Editing a nanobody against glycine cleavage system H protein

A loop methionine, with a leucine and an asparagine on either side, marks the site considered here on the glycine cleavage system H protein of Ruthia magnifica. Acidic loops and a short helix lie nearby. The binder is a 116-residue nanobody, and both chains are numbered sequentially, without an antibody numbering scheme. Every structure and binding outcome here comes from computation rather than experiment.

Target sequence: MSEIRDDRQYTQTHEWILDHGDGTYTMGITDHAQALLGDMVFVELPNIDDEVSIEDEFCVVESVKAASGVYAPADLQIIKVNKALDDEPELINYSCYDDGWLVKFKSHSVDDLMNVAVYAQILD

Starting nanobody: QLQLVESGGGLVQAGGSLRLSCTASGSIGLMGWFRQGPGKEREFVAVIFWRGGTTRYVDSVKGRFTISRDNAKNTLYLQMNSLKSEDTAVYYCAAQSTEDLFALYWGKGTRVTVSS

Here is the predicted structure of the unmutated complex.
């Protein structure tokens, strides 16, 4: 059974978004997503200060089975990337909600997110 | 806090149609429909994101059910066509507020019975 955290919100494409309350956010993929993808072998991270439009691909996670694009949930600017994933992409498998985060970004708002209860209901 | 009032449930023959409504009091981020059939656990039916209008459905209702909203009336709809006996359930309106991003608010439910 997939773990789902109750302190953050979720996208339809299985990313989690943690709102820090100051206009900044942390983003990663869910336990459900990492389990479906399998063992991570590579993460293509964006650059700090990149400005990304809503729905643009800005990151790629690649497993032994597949590569998956990560798309911007809002107009955003990248403020930090998880450099640990360059050497240890499997942090996404072991710790997707904690050490396996992908990026931190700033945005005016992020809309169209599901809370834990809604996300749990839509998982197959 | 959000308050949700459902309406539109009833008895309908298989192959027929019903339209459910749900009116919300407050600021909505997302609304949706869930259902609980006899002896079953509550299951997801459909959701709509309020601002963007993006929708998602459980596979068993795709092509038959349409979720929609009327922003001006703060009202959610579910158009249910080609109804089957397995659609018999209590249908619950649920909503996520823009002001309380972690709470999910529920209506009292409206019963839909599909007879053979």
């Amino acid at each position: 059974m997939s773990e789902i955290r109750d302190d953050r919100q979720y996208t339809q494409t299985h990313e989690w978004i943690l709102d820090h309350g100051d206009g900044t956010y942390t983003m990663g993929i869910t336990d459900h997503a990492q389990a479906l993808l399998g063992d991570m072998v590579f993460v293509e991270l964006p650059n700090i200060d990149d400005e990304v439009s809503i729905e643009d691909e800005f990151c790629v996670v690649e497993s032994v089975k597949a590569a998956s694009g990560v798309y911007a949930p809002a107009d955003l600017q990248i403020i930090k990337v998880n450099k640990a994933l360059d050497d240890e992409p499997e942090l996404i498998n072991y710790s997707c909600y904690d050490d396996g985060w992908l990026v931190k970004f700033k945005s005016h708002s992020v809309d169209d997110l599901m809370n834990v209860a809604v996300y749990a209901q839509i998982l197959d | 806090q959000l308050q949700l009032v459902e309406s539109g449930g009833g008895l309908v023959q298989a192959g027929g149609s019903l339209r459910l409504s749900c009116t919300a009091s407050g600021s909505i981020g997302l609304m949706g429909w869930f259902r609980q059939g006899p002896g079953k656990e509550r299951e997801f039916v459909a959701v709509i994101f309020w601002r963007g209008g993006t929708t998602r459905y459980v596979d068993s209702v795709k092509g038959r059910f349409t979720i929609s909203r009327d922003n001006a009336k703060n009202t959610l709809y579910l158009q249910m066509n080609s109804l089957k006996s397995e659609d018999t359930a209590v249908y619950y309106c649920a909503a996520q507020s823009t002001e309380d991003l972690f709470a999910l608010y529920w209506g009292k439910g409206t019963r839909v019975t599909v007879s053979s």

Each trial edits the working design, the best variant so far, and is compared with it.

Trial 1. The edit is G to Q at position 29. The starting design cannot be placed reliably on the target, so the glycine's contacts are unknown. For the edited binder, predicted association is favored over the start, and it becomes the working design. Q29 hydrogen-bonds to the backbone of target L113, which may provide an anchor that glycine cannot.

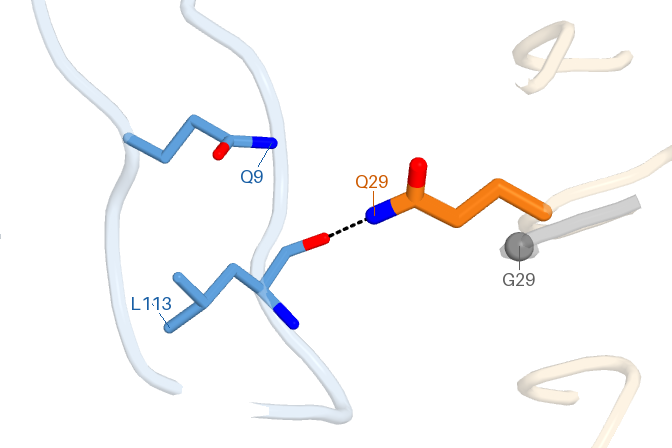
G to Q at position 29 beside target Q9 and L113, with the old residue gray, the new one orange and the target's residues blue. Each close-up shows one of several predicted models, with close polar atoms joined by dashes; some don't hold up in repeat predictions, and the text doesn't count them.

Trial 2. L to N at position 30 comes with F to L at position 102. L30 rests against target V118, and F102 against target D6 and D7. With these edits, the complex is predicted to form far less readily, and the pair is dropped. The variant has no reliable placement. A polar amide may suit the target's valine poorly, but this trial cannot separate the edits.

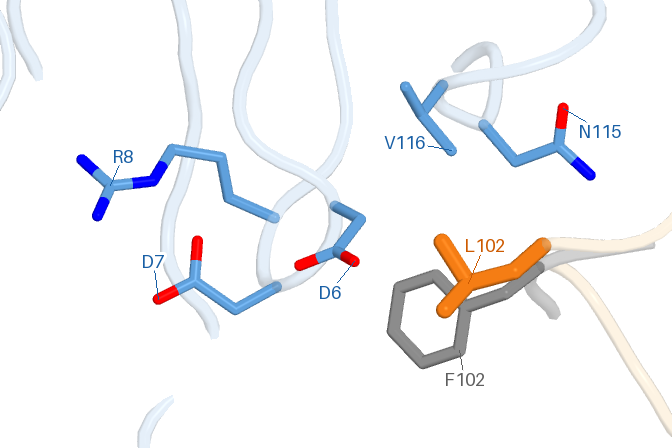
F to L at position 102, overlaid on the earlier design's pose, with target D6, D7, R8 and N115.

Trial 3. G to T at position 52 replaces a residue that makes no consistent contact with the target. It yields a binder predicted to grip far more firmly than the working design, and is kept. T52 lies against target D111 and D112 and hydrogen-bonds to D112, while binder D100 gains a backbone hydrogen bond to target N115. Threonine probably suits this acidic loop by offering both a hydroxyl donor and a compact packing surface.

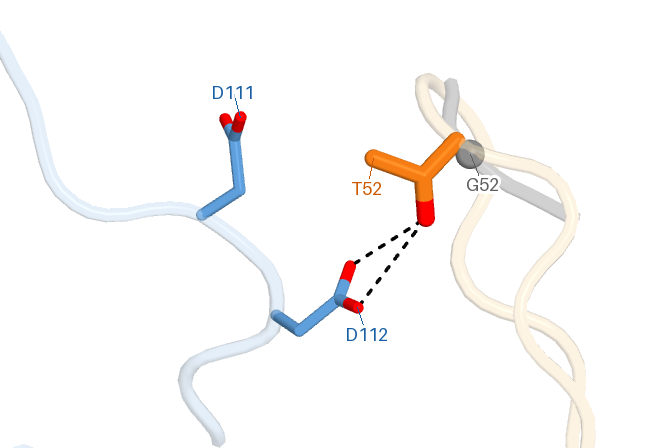
G to T at position 52, with target D111 and D112.

Trial 4. D to N at position 100 alters the residue whose backbone now bonds to target N115. Built into the working design, the edit loosens predicted binding, so D100 stays. N100 only grazes N115. Both residues have the same backbone, so any effect of the lost charge may be indirect, perhaps through loop shape.

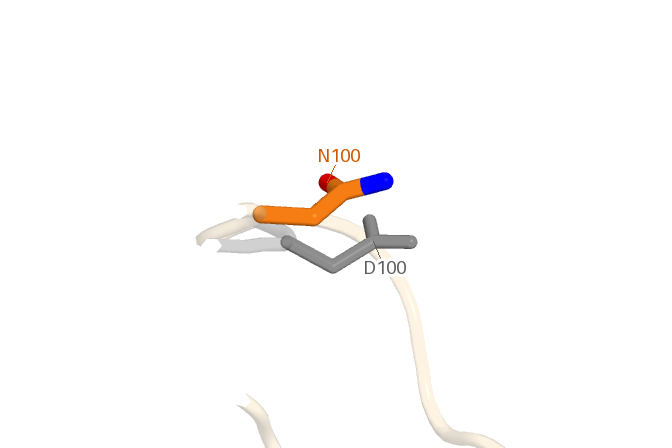
D to N at position 100, with no target residue near enough to draw.

Trial 5. R to S at position 51 accompanies L to I at position 101. R51 forms a salt bridge with target D111, and the L101 backbone bonds to target N115. Predicted association is disfavored relative to the working design, and neither edit is kept. S51 hardly reaches D111, while I101 retains the backbone bond and meets target Q9. Elsewhere, contacts form with target Q9 and I122 and lapse with N115, V118 and Q121. The missing salt bridge is a plausible cause, though it is not isolated.

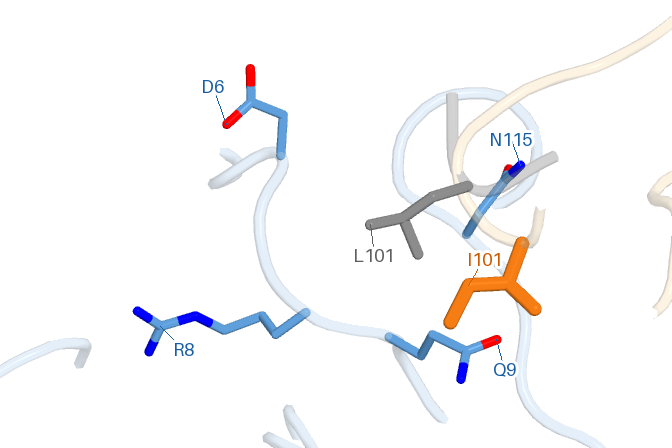
L to I at position 101, with target D6, R8, Q9 and N115.

Trial 6. I to V at position 28 shortens a side chain with no regular partner on the target. The complex is expected to form about as readily, and the working design retains I28. V28 also lacks a partner. Binder Q96 gains a hydrogen bond to target N115, while binder D100 loses its own and binder F49 leaves target L113. These shifts may cancel or matter little.

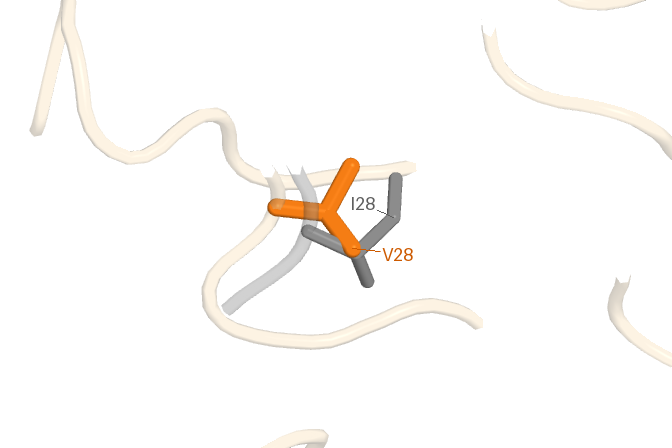
I to V at position 28, with no target residue near enough to draw.

Trial 7. T to V at position 98 is paired with L to P at position 101. T98 has no lasting target contact, and L101 bonds through its backbone to target N115. The resulting binder is predicted to grip more firmly, and both edits carry forward. V98 still lacks a partner, and P101 keeps the bond. Binder Q96 trades target V118 for M114 and a hydrogen bond to the L113 backbone, binder F102 meets target R8, and binder D100 loses its backbone bond. Proline may stiffen the loop in a useful shape, but neither edit can be credited alone.

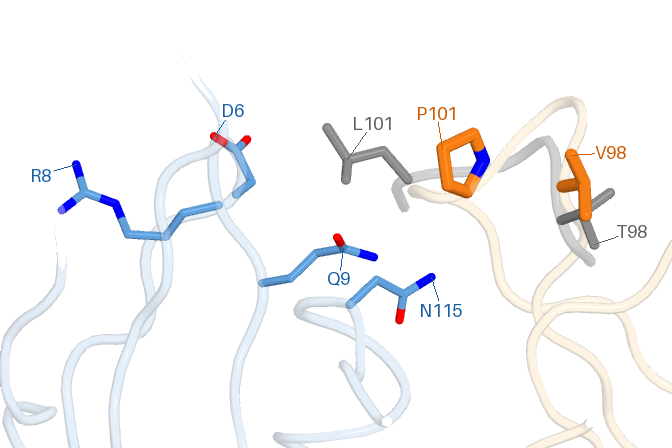
L to P at position 101 and T to V at position 98, with target D6, R8, Q9 and N115.

Trial 8. The edit is Q to S at position 96. Q96 hydrogen-bonds to the target backbone at L113 and N115 and lies against M114 and N115. The edit greatly loosens modelled binding and is set aside. S96 merely brushes N115, probably because serine, although polar, is too short to make glutamine's bonds.

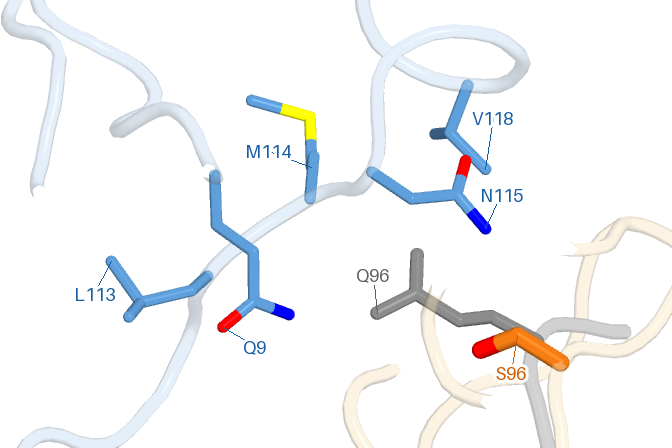
Q to S at position 96, with target L113, M114 and N115.

Trial 9. T to Q at position 55 lengthens a residue that just skims target Q12. Predicted association is on par with the working design, which keeps T55. Q55 touches Q12 just as lightly, suggesting a peripheral position.

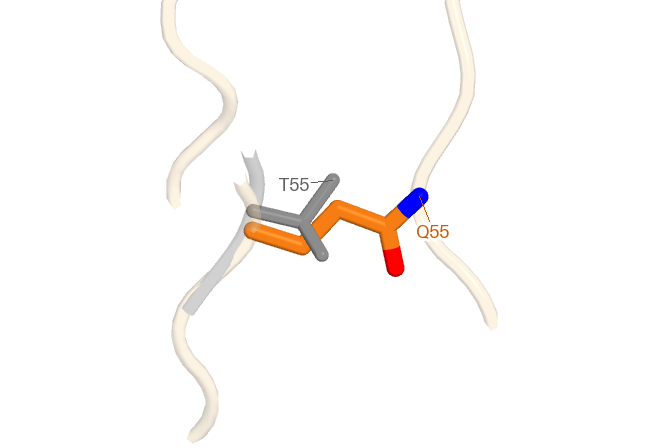
T to Q at position 55, with no target residue near enough to draw.

Trial 10. F to Y at position 49 adds a hydroxyl to a ring seated against target Q12, D112, L113 and M114. The complex is predicted to form far less readily, so F49 stays. Y49 hydrogen-bonds to the D112 backbone and keeps the ring's contacts except Q12, but binder Q96 loses its hold on target L113 and M114. Accommodating the hydroxyl seems to cost more nearby than the new bond repays.

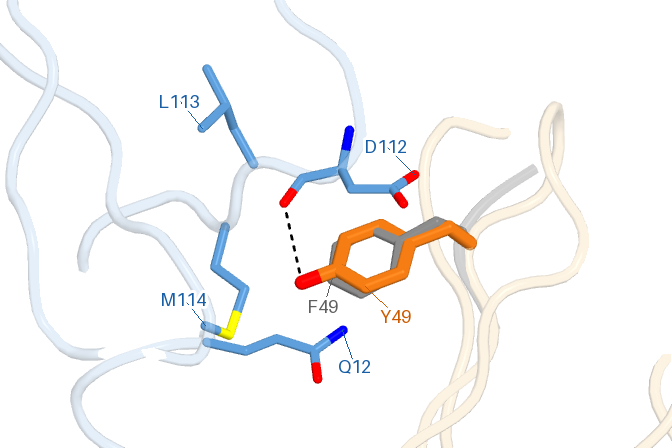
F to Y at position 49, with target Q12, D112, L113 and M114.

Trial 11. F to R at position 49 puts a positive charge in place of that same ring, beside target D112, L113 and M114. It yields a binder expected to grip far less firmly, and is discarded. No dependable binding arrangement emerges. Despite the nearby aspartate, this spot appears to prefer a nonpolar ring to a flexible, charged chain.

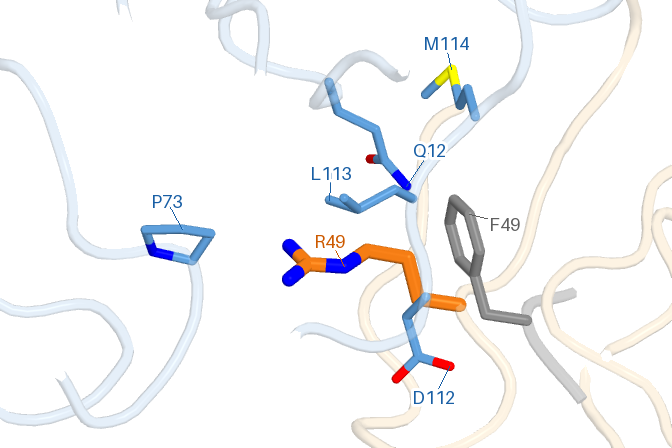
F to R at position 49, with target Q12, P73, D112, L113 and M114.

Trial 12. T to Y at position 54 joins F to Y at position 102. T54 touches and hydrogen-bonds to target D112, and F102 lies along target D7 and R8. Together the edits loosen predicted binding, and neither is retained. Y54 contacts target Q12 instead of D112, and Y102 shifts to target R8 and Q9. The lost hydrogen bond, the displaced ring or both could be responsible.

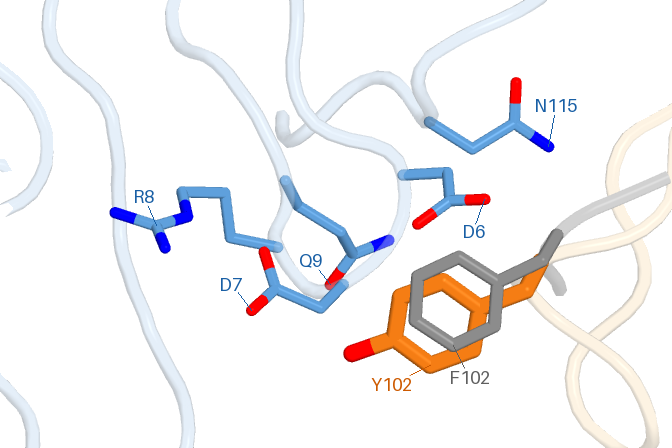
F to Y at position 102, with target D7, R8 and Q9.

Trial 13. Q to G at position 96 removes the side chain that meets target L113, M114 and N115. Computed association is strongly disfavored relative to the working design, so Q96 remains. G96 makes no persistent contact, and binder F49 slips off target L113. As with serine, the likely problem is reach.

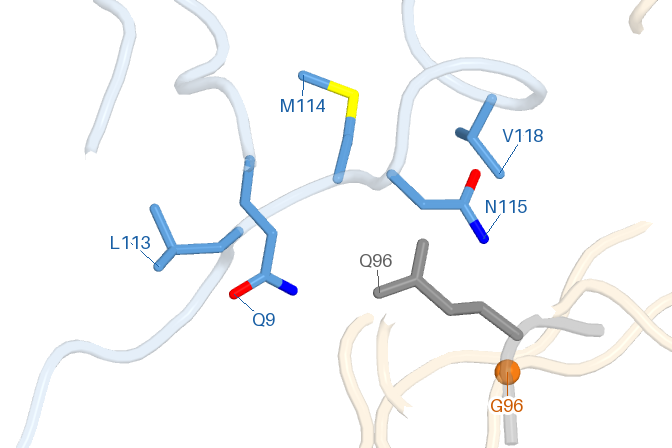
Q to G at position 96, with target L113, M114 and N115.

Trial 14. F to N at position 49 comes with A to G at position 103. F49 covers target Q12 and D112 through M114, while the A103 backbone bonds to target N115. The complex is expected to form far less readily, and the pair is dropped. The variant's placement is uncertain. Losing the nonpolar ring fits the other results at position 49, although glycine may also make its loop too flexible.

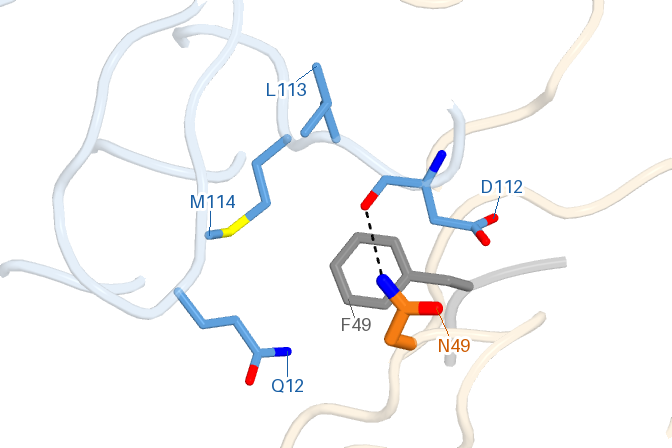
F to N at position 49, with target Q12, D112, L113 and M114.

Trial 15. F to L at position 102, now made alone, replaces the ring lying on target D7 and R8. This binder is predicted to grip more firmly and becomes the working design. L102 keeps both contacts, and binder Q29 gains a hydrogen bond to target Q9. The smaller side chain may fit this loop more easily. That points to the edit at position 30 as the liability in trial 2, though the surrounding sequence has since changed.

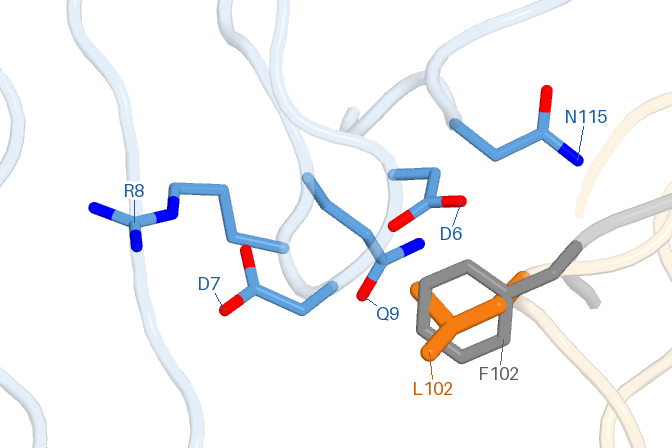
F to L at position 102, with target D7, R8 and Q9.

Trial 16. V to K at position 47 is combined with R to S at position 56. V47 has no stable target contact, whereas R56 hydrogen-bonds to target Q12 and leans on target I122. The edits sharply loosen predicted binding and are not kept. The modelled binder finds no reliable position. Serine probably cannot span arginine's contacts, and lysine may disturb the nanobody's framework, but their effects are not separated.

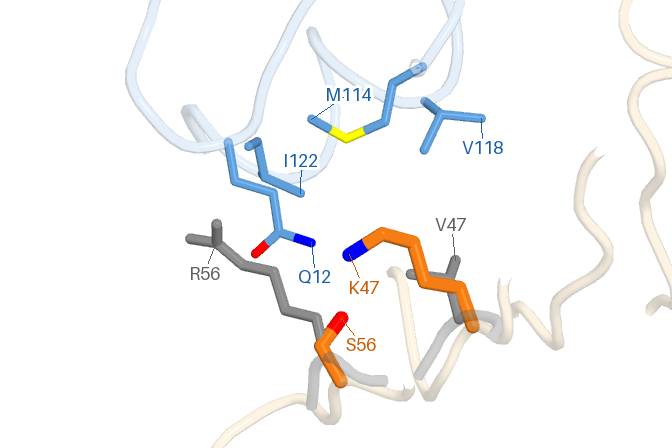
V to K at position 47 and R to S at position 56, with target Q12, M114, V118 and I122.

The best design in the series is that of trial 15, which differs from the start by carrying Q29, T52, V98, P101 and L102. Its interface is modelled with confidence, and its predicted binding is far better than the start's.

Final nanobody: QLQLVESGGGLVQAGGSLRLSCTASGSIQLMGWFRQGPGKEREFVAVIFWRTGTTRYVDSVKGRFTISRDNAKNTLYLQMNSLKSEDTAVYYCAAQSVEDPLALYWGKGTRVTVSS

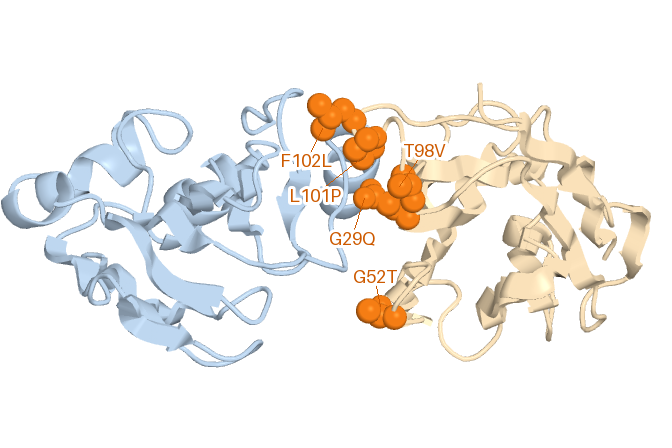
The whole final complex, with the target pale blue, the binder pale orange and the side chains that differ from the start as orange spheres.

The predictions favor a binder built around the target loop from D111 to N115. At its center they call for phenylalanine at binder position 49 and a glutamine at 96 that reaches the target backbone. Target D111 and D112 are met by a positive charge at binder R51 and small hydroxyl side chains at T52 and T54, while the backbones of binder P101 and A103 bond to target N115.

Around this center, the favored design sets Q29 against target Q9, a leucine at 102 against target D7 and R8, and the long R56 across target Q12 and I122. Its nonpolar L30, F34, F44 and L104 cover the target helix, although none is tested alone.

The predictions disfavor polar or charged replacements at binder position 49, short residues at 96 and asparagine at 100. Less certainly, since the evidence comes from paired edits, they also argue against giving up L30, R51, T54 or R56.